Single and paired replacements in a nanobody against a peptidyl-prolyl cis-trans isomerase

The target was a peptidyl-prolyl cis-trans isomerase: MSNLARARSGDEGNQSSNPQIDSRILVSASRPDHPRVFFDISIEEQPIGRIVFELFKSAVPKTAENFRALCTHLYGFGYRYSYFHRIIPGFMCQGGDFEKSDGTGGSSIYGDHFEDESFEFRHDRPGLLSMANSGKDTNGSQFFITTAPTPHLDNKHVVFGRVLQGMEILSLIEQCGTDDGQVSQMVRIDNCGEVVALVKVKN

The starting binder was this nanobody, numbered sequentially along its chain: QLQLVESGGGLVQAGGSMRLSCAASGTFDIVFMGWHRQAPGKQRELVAKIFFGIITYDDSVKGRFTISRDNTKNTVYLQMNSLKVEDTAVYYCAALSAENISYNYWGQGTQVTVSS

Co-folded model of the target and the binder:
């Protein structure tokens, strides 16, 4: 076991009526020493606020590091000025194609694709951060944020984080979508990075 | 790839009924299916969908249309009752595969014409 004591925290979002095991898995993944990253979002060039995510580094370190590095532009490319290009109300908001902005592009910090690291977390609530892909072991840079439970995606998409702050911002993003996924208003990540001093995000 | 085949469209009198069906071919895990429609000069709009047993209807069809799915056949049905002239449109089956959530699969469409 790690020498670090696991931080204890309750779920910040919807409480599931699922068995205690599912709730305990998500809670045990949350830690104060996990990376926190942010997006500053605009809709039609109007800033609407910030979303802060916790990345589950202890469970999915490779997937979490990819997202963190793309938020910080550690290797000279990433999510800054990229768009949410596919938004389906009642389902999810998808982005991360900083190459083509249409779902056909993007790449990871490890190359074009990397393997599915773990399927241990389920898509059982809104506000989960998960990797988009086009089949087994095709993770790149594209991601989605759930706006409802999406259990059909379990064992096919890697959940690697959650929204800590800004669920109301996510709701505004969701309203820019359509049932076929076309985006009715431009949704852009104006800035992104890692939060160094956000230990107090619970306040 | 995933192919969707609609059937059941045609001409019907106002107040009548019609049933559409859509079968998904292939071995993909179909995570939700539904129906959209496009009337002349209008944008395509959701009619009804099933998402993990959760059914969503456009307000204009609630109480008149019923969507159902036969999971053993990967087939979705749209029972349309009390049809109105404004229901005239091309109806498209849509599906999402768990293997690629970035892409909707669409059928070729089937014409439904409601005459007064």
């Amino acid at each position: 076991m790690s020498n670090l004591a696991r931080a204890r925290s309750g779920d910040e979002g919807n409480q599931s009526s699922n068995p205690q095991i599912d709730s305990r898995i998500l809670v045990s993944a949350s830690r104060p020493d996990h990376p926190r990253v942010f997006f500053d979002i605009s809709i039609e060039e109007q800033p609407i606020g910030r979303i802060v995510f916790e990345l589950f580094k202890s469970a999915v370190p490779k997937t979490a590091e990819n997202f963190r590095a793309l938020c910080t532009h550690l290797y000279g490319f990433g999510y800054r000025y990229s768009y949410f290009h596919r938004i389906i109300p009642g389902f999810m908001c998808q982005g991360g194609d900083f190459e083509k902005s249409d779902g056909t592009g993007g790449s990871s910090i490890y190359g074009d694709h990397f393997e599915d690291e773990s399927f241990e977390f389920r898509h059982d609530r809104p506000g989960l951060l998960s990797m988009a892909n086009s089949g087994k072991d095709t993770n790149g840079s594209q991601f989605f944020i759930t706006t409802a439970p999406t259990p059909h995606l379990d064992n096919k998409h890697v959940v690697f984080g959650r929204v800590l702050q800004g669920m109301e911002i996510l709701s505004l993003i969701e309203q820019c979508g359509t049932d076929d996924g076309q985006v009715s208003q431009m949704v852009r990540i104006d800035n992104c990075g890692e939060v160094v001093a956000l230990v107090k995000v619970k306040n | 790839q995933l192919q969707l085949v609609e059937s059941g469209g045609g001409l019907v009198q106002a107040g009548g009924s019609m049933r559409l069906s859509c079968a998904a071919s292939g071995t993909f895990d179909i995570v939700f299916m539904g129906w959209h429609r496009q009337a002349p000069g209008k944008q395509r709009e959701l009619v009804a969908k099933i998402f993990f047993g959760i059914i969503t209807y456009d307000d204009s069809v609630k109480g008149r249309f019923t969507i159902s799915r036969d999971n053993t056949k990967n087939t979705v049905y749209l029972q349309m009752n009390s049809l109105k002239v404004e229901d005239t449109a091309v109806y498209y089956c849509a599906a999402l595969s768990a293997e690629n959530i970035s892409y909707n699969y669409w059928g070729q469409g089937t014409q439904v014409t409601v005459s007064s």

All structures and outcomes here were computed predictions, not measurements.

The first variant combined p.Phe51Tyr in the binder's CDR2 loop with p.Asn104Arg in CDR3. The starting design had no reliable placement on the target, so neither old residue had assignable contacts. The pair was predicted to bind more weakly than the parent sequence, meaning the best design so far, and was dropped. Its placement was also uncertain, leaving the effects of the added hydroxyl and positive charge unexplained.

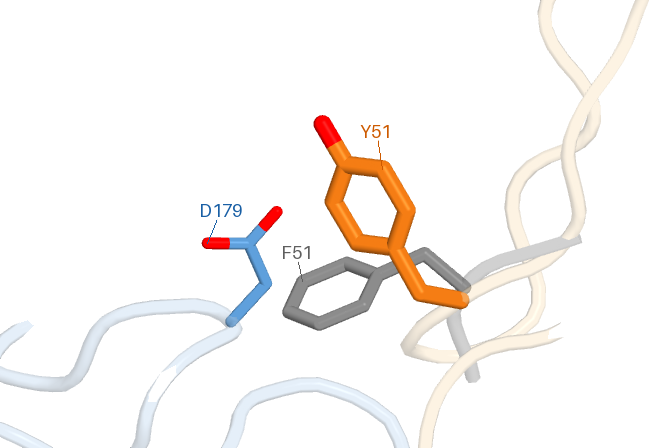
The p.Phe51Tyr replacement near target Asp179, with the old binder laid onto the new pose, the old side chain gray, the new one orange and target residues blue. Here and below, any dashes link polar atoms that lie close in one sampled model; some don't hold up in repeat predictions, and the text doesn't count them.

Next, p.Ile101Val shortened a hydrophobic CDR3 side chain whose partners were unknown. This likely made a poorer binder than the parent sequence. No dependable pose emerged to show why.

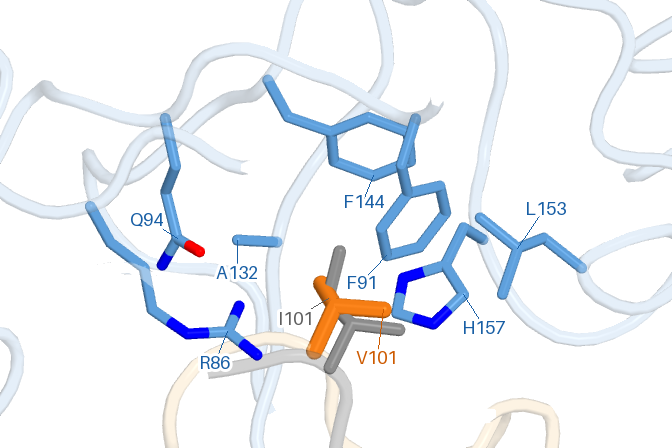
Binder p.Ile101Val among target residues including Arg86, Phe91, Phe144 and Leu153.

The replacement p.Tyr103Trp enlarged a CDR3 aromatic residue, also without defined contacts. The binder bearing it was predicted to stick less well, and the larger ring could not be placed with confidence.

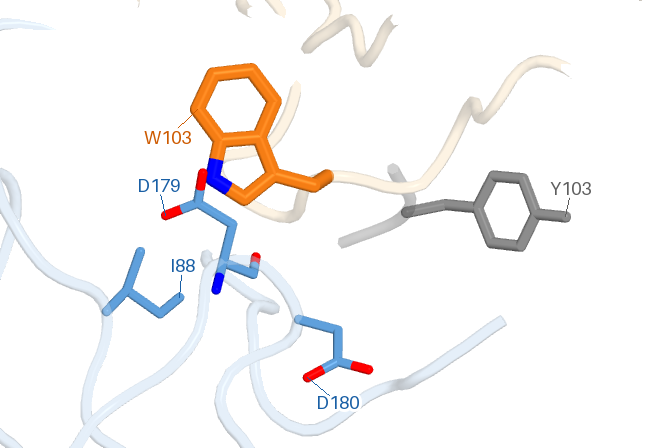
Binder p.Tyr103Trp near target Ile88, Asp179 and Asp180, with the old binder laid onto the new pose.

In CDR1, p.Asp29Trp exchanged a small acid of unknown contacts for a bulky aromatic. The variant lost predicted affinity. Its docking remained too uncertain to suggest a cause.

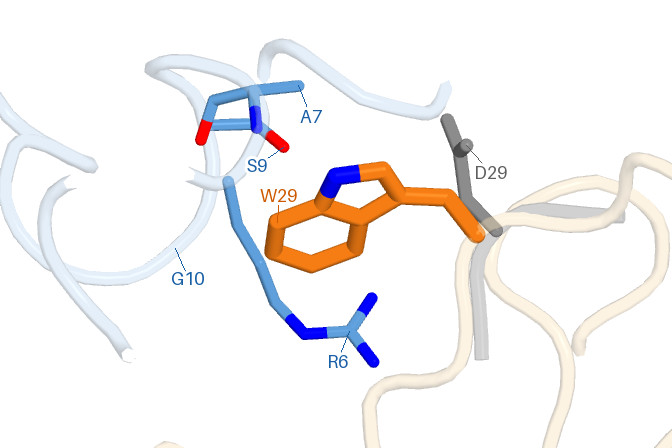
Binder p.Asp29Trp near target Arg6, Ala7, Ser9 and Gly10, with the old binder laid onto the new pose.

Still on the starting design, p.Ser102Asn replaced a CDR3 hydroxyl that had no assignable partner with an amide. Modelled engagement of the target intensified, and this variant became the parent sequence. The binder now adopted a well-defined pose, with Asn102 hydrogen bonding to target Gln94 and the backbone of target Asn133. Asparagine reaches farther than serine and carries separate donor and acceptor groups, which probably suited these two polar partners.

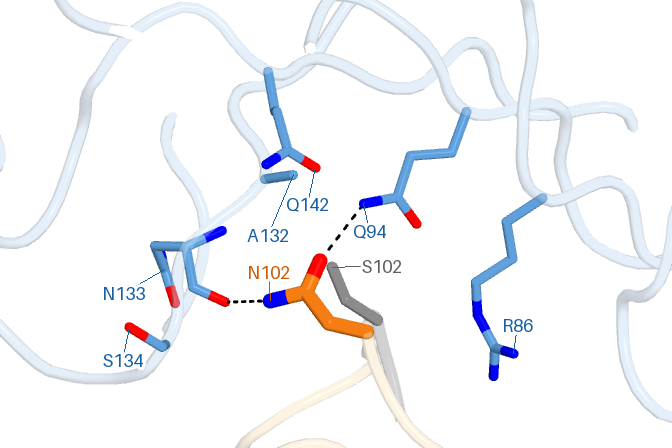
Binder p.Ser102Asn among target residues including Gln94, Ala132 and Asn133.

The next variant paired p.Lys49Asn in CDR2 with p.Asn100Ser in CDR3. Binder Lys49 had formed a salt bridge with target Asp179, while binder Asn100 had rested against target Ser134. Once both were introduced, the predicted interaction weakened greatly. The pose became uncertain. Losing the charge pair was a plausible cause, but neither replacement was tested alone.

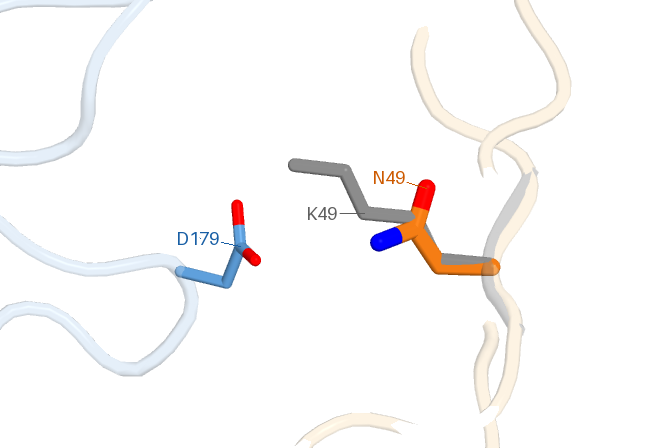
Binder p.Lys49Asn beside target Asp179, with the variant laid onto the earlier design's pose.

The replacement p.Asn100Asp put a negative charge on the binder residue touching target Ser134. This variant was expected to show much weaker binding than the parent sequence, and it had no reliable placement. Because aspartate closely matches asparagine in shape, the charge or the lost hydrogen bond donor may have mattered more than size.

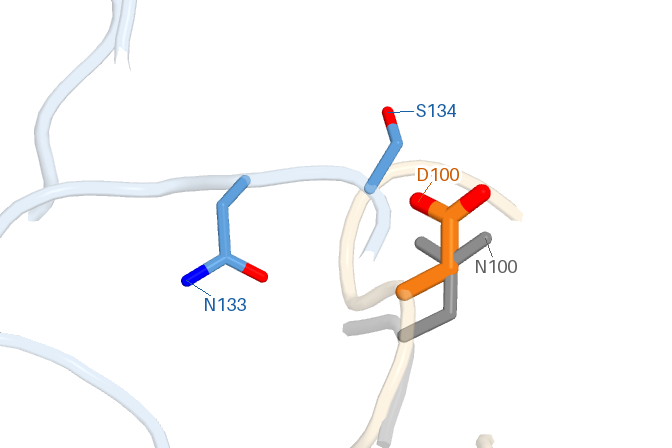
Binder p.Asn100Asp beside target Asn133 and Ser134.

In CDR3, p.Ala98Val enlarged a residue that nestled against target His152, Leu153 and Lys156 and hydrogen bonded through its backbone to target His157. The result was likely a far poorer binder. No trustworthy pose remained, perhaps because a branched side chain could not fit against this short target helix.

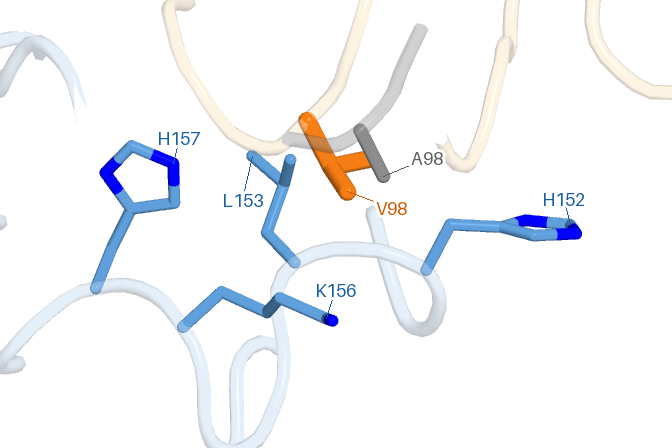
Binder p.Ala98Val with target His152, Leu153, Lys156 and His157.

With p.Asn100Thr, the binder's amide beside target Ser134 gave way to a branched alcohol. The binder bearing it was predicted to stick far less well, and its placement was unresolved. Together with the aspartate result, this suggested that polarity alone was not enough here.

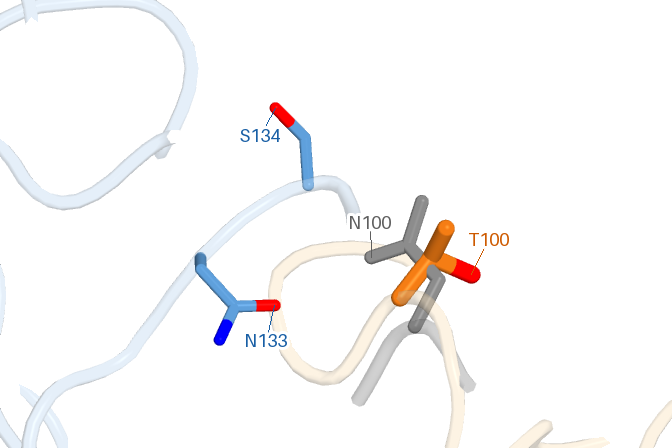
Binder p.Asn100Thr beside target Asn133 and Ser134.

The replacement p.Glu99Arg reversed the charge of a CDR3 residue that had formed a salt bridge with target Lys156. The variant lost predicted affinity. It had no dependable pose, and repulsion between arginine and that lysine was a reasonable explanation.

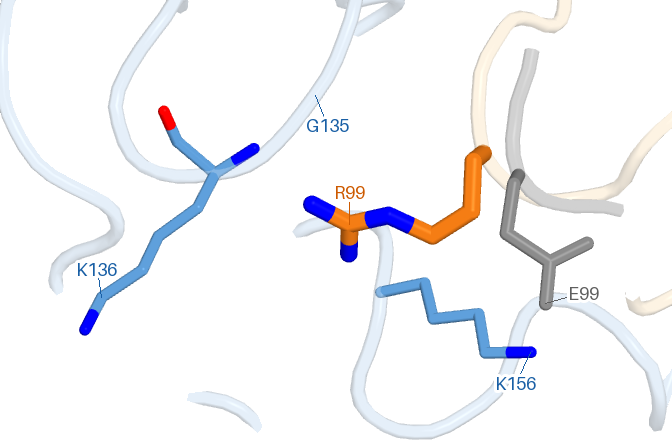
Binder p.Glu99Arg with target Gly135, Lys136 and Lys156.

Then p.Tyr103Trp was tried in the parent sequence carrying Asn102, where the binder's tyrosine only grazed target Arg86. Modelled engagement waned sharply, and the pose became uncertain. So faint a contact did not explain the loss, although tryptophan had now fared worse in both backgrounds.

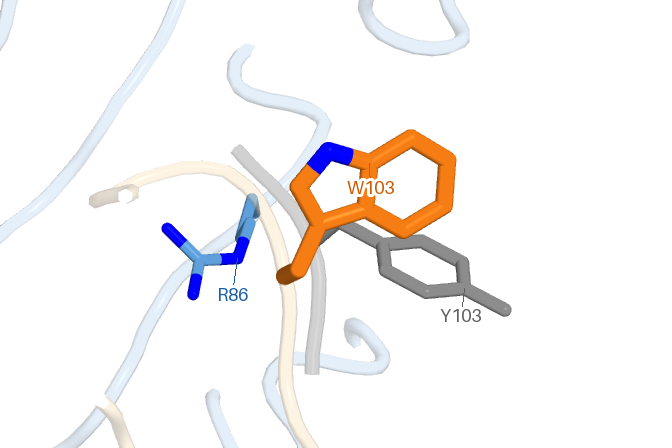
Binder p.Tyr103Trp beside target Arg86.

The replacement p.Asn104Ser shortened a CDR3 residue that hydrogen bonded to target Arg86 and to the backbone of target Asp180, against which it also lay. Once serine was introduced, the predicted interaction weakened greatly. The binder could not be placed reliably, possibly because serine was too short to bridge both partners.

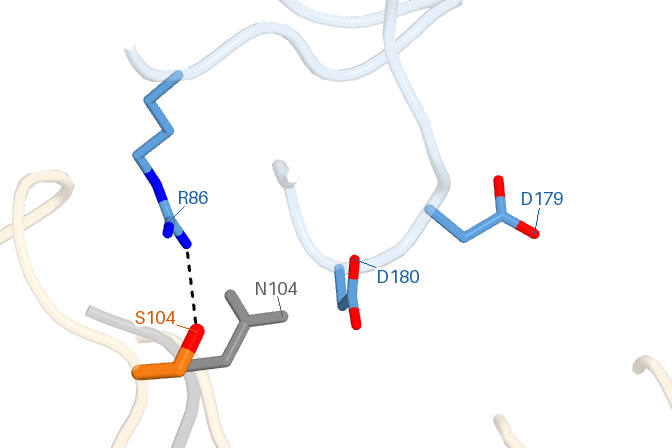
Binder p.Asn104Ser with target Arg86, Asp179 and Asp180.

At the same position, p.Asn104Leu swapped the amide linking target Arg86 and Asp180 for a hydrocarbon of similar size. This variant was expected to bind much more weakly, and it too lacked a defined pose. A leucine side chain cannot hydrogen bond, so the site appeared to need both reach and polarity.

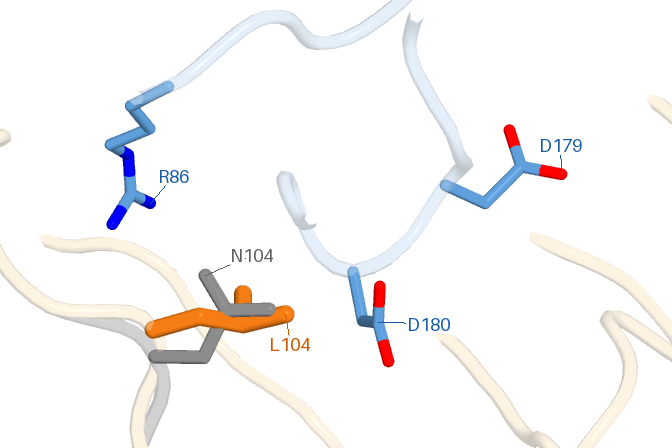
Binder p.Asn104Leu with target Arg86, Asp179 and Asp180.

Another variant joined p.Phe51Leu in CDR2 with p.Leu96Ile in CDR3. Both old residues had leaned on target Phe91. The pair likely made a far better binder and became the parent sequence. Binder Leu51 now lay against target Gly90, while binder Ile96 only brushed target Arg86, Ile88 and Phe91. Elsewhere, binder Ile101 gained contact with target Phe91, and binder Glu99 lost its salt bridge to target Lys156. Reshaping the hydrophobic side chains may have let CDR3 settle better around that aromatic ring, but neither replacement could be credited separately.

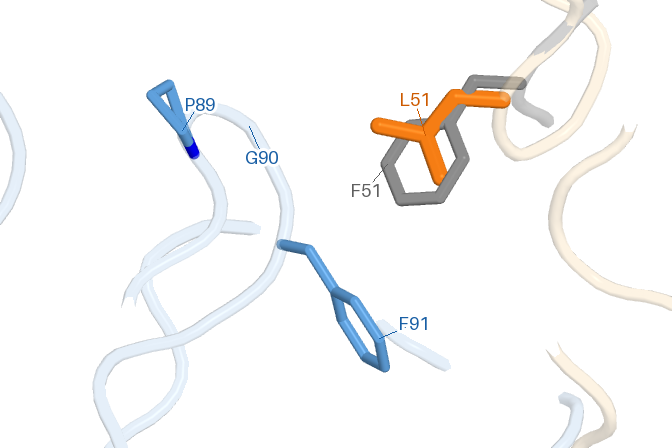
Binder p.Phe51Leu with target Pro89, Gly90 and Phe91.

In CDR2, p.Phe52Gly removed a ring that contacted target Phe91, Thr150 and His152. The binder bearing it was predicted to stick less well than the new parent sequence. Glycine made no steady contact, binder Val31 and Ala98 lost touch with target His152, and binder Ile101 left target Phe91. The salt bridge from binder Glu99 returned without making up the loss. The ring therefore seemed to support the surrounding packing as well as its own.

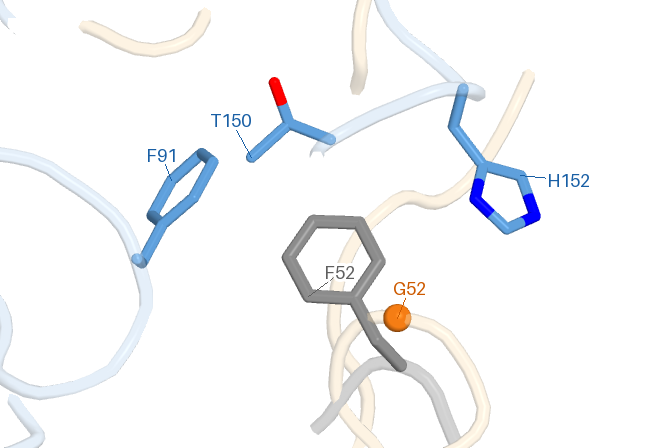
Binder p.Phe52Gly with target Phe91, Thr150 and His152.

Next came p.Ile96Leu with p.Ala98Val. Binder Ile96 had lightly touched target Arg86, Ile88 and Phe91, while binder Ala98 had sat against target His152 and Lys156 and hydrogen bonded through its backbone to target His157. The variant lost much of its predicted affinity and had no reliable pose. Valine alone had been very costly earlier, so crowding at position 98 may have been enough, and the effect of restoring leucine remained unknown.

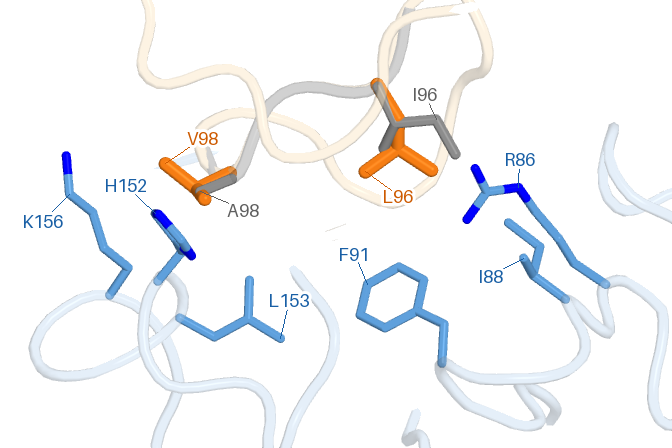
Binder p.Ala98Val and p.Ile96Leu with target residues including Arg86, Phe91, His152 and Lys156.

In CDR1, p.Val31Phe enlarged a residue that touched target His152. Modelled engagement intensified, and this variant became the parent sequence. Binder Phe31 reached both target Phe91 and His152, and binder Ile101 gained contact with target Leu153, although the backbone hydrogen bond from binder Ala98 to target His157 disappeared. The broad ring probably covered space between two target aromatics that valine could not span.

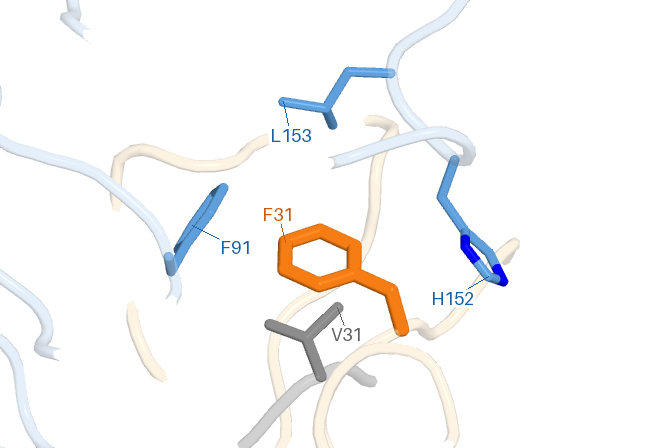
Binder p.Val31Phe with target Phe91, His152 and Leu153.

The replacement p.Asn102Gln lengthened the binder side chain that hydrogen bonded to target Gln94 and the Asn133 backbone. Once it was introduced, the predicted interaction weakened. Gln102 touched target Asn133 but made neither bond. Binder Leu51 also left target Gly90, and binder Asn104 lost a hydrogen bond to the backbone of target Asp179. New backbone hydrogen bonds from binder Ala98 and Glu99 to target His157 and Gly135, respectively, did not compensate, nor did contact between binder Asn100 and target Ser134. The extra methylene probably pushed the amide out of register with its partners.

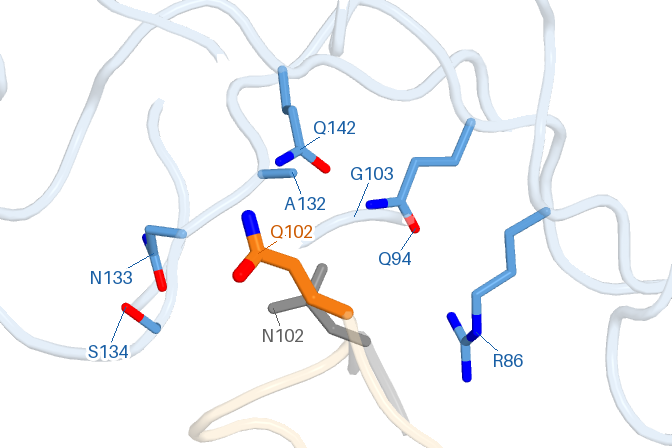
Binder p.Asn102Gln among target residues including Gln94, Asn133 and Ser134.

The best design overall carried p.Val31Phe, p.Phe51Leu, p.Leu96Ile and p.Ser102Asn. It had a confidently modelled interface and was predicted to bind far better than the start. Its sequence was: QLQLVESGGGLVQAGGSMRLSCAASGTFDIFFMGWHRQAPGKQRELVAKILFGIITYDDSVKGRFTISRDNTKNTVYLQMNSLKVEDTAVYYCAAISAENINYNYWGQGTQVTVSS

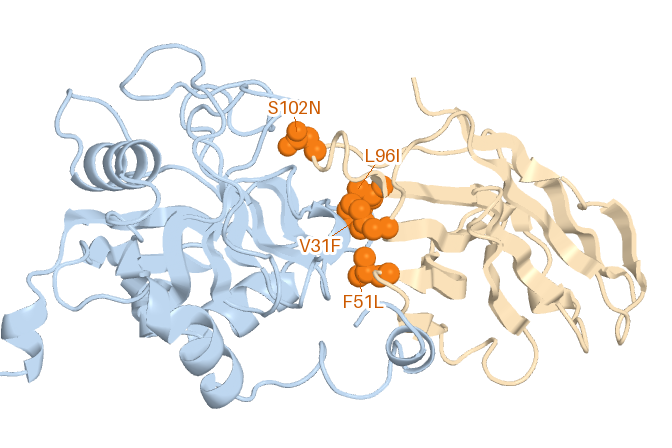
The whole final complex, with the target pale blue, the binder pale orange and the side chains that differ from the start as orange spheres.

Against this target, the predictions favored a hydrophobic cluster bordered by closely fitted polar groups. Binder Phe31 and Phe52 supplied aromatic rings against target Phe91 and His152, while binder Ile101 supplied aliphatic bulk against target Phe91, Phe144, Leu153 and His157. Binder Leu51 and Ile96 were favored as a pair. Asparagine was preferred at binder position 102, facing target Gln94 and Asn133, at position 104, linking target Arg86 to the Asp179 backbone, and, for less clear reasons, at position 100. Complementary charges completed the modelled interface, with binder Lys49 meeting target Asp179 and binder Asp29 meeting target Lys156. The predictions argued against enlarging binder Ala98 or Tyr103, trimming Phe52 or Ile101, putting tryptophan at position 29 or arginine at position 99, and changing the length or chemistry of those three asparagines.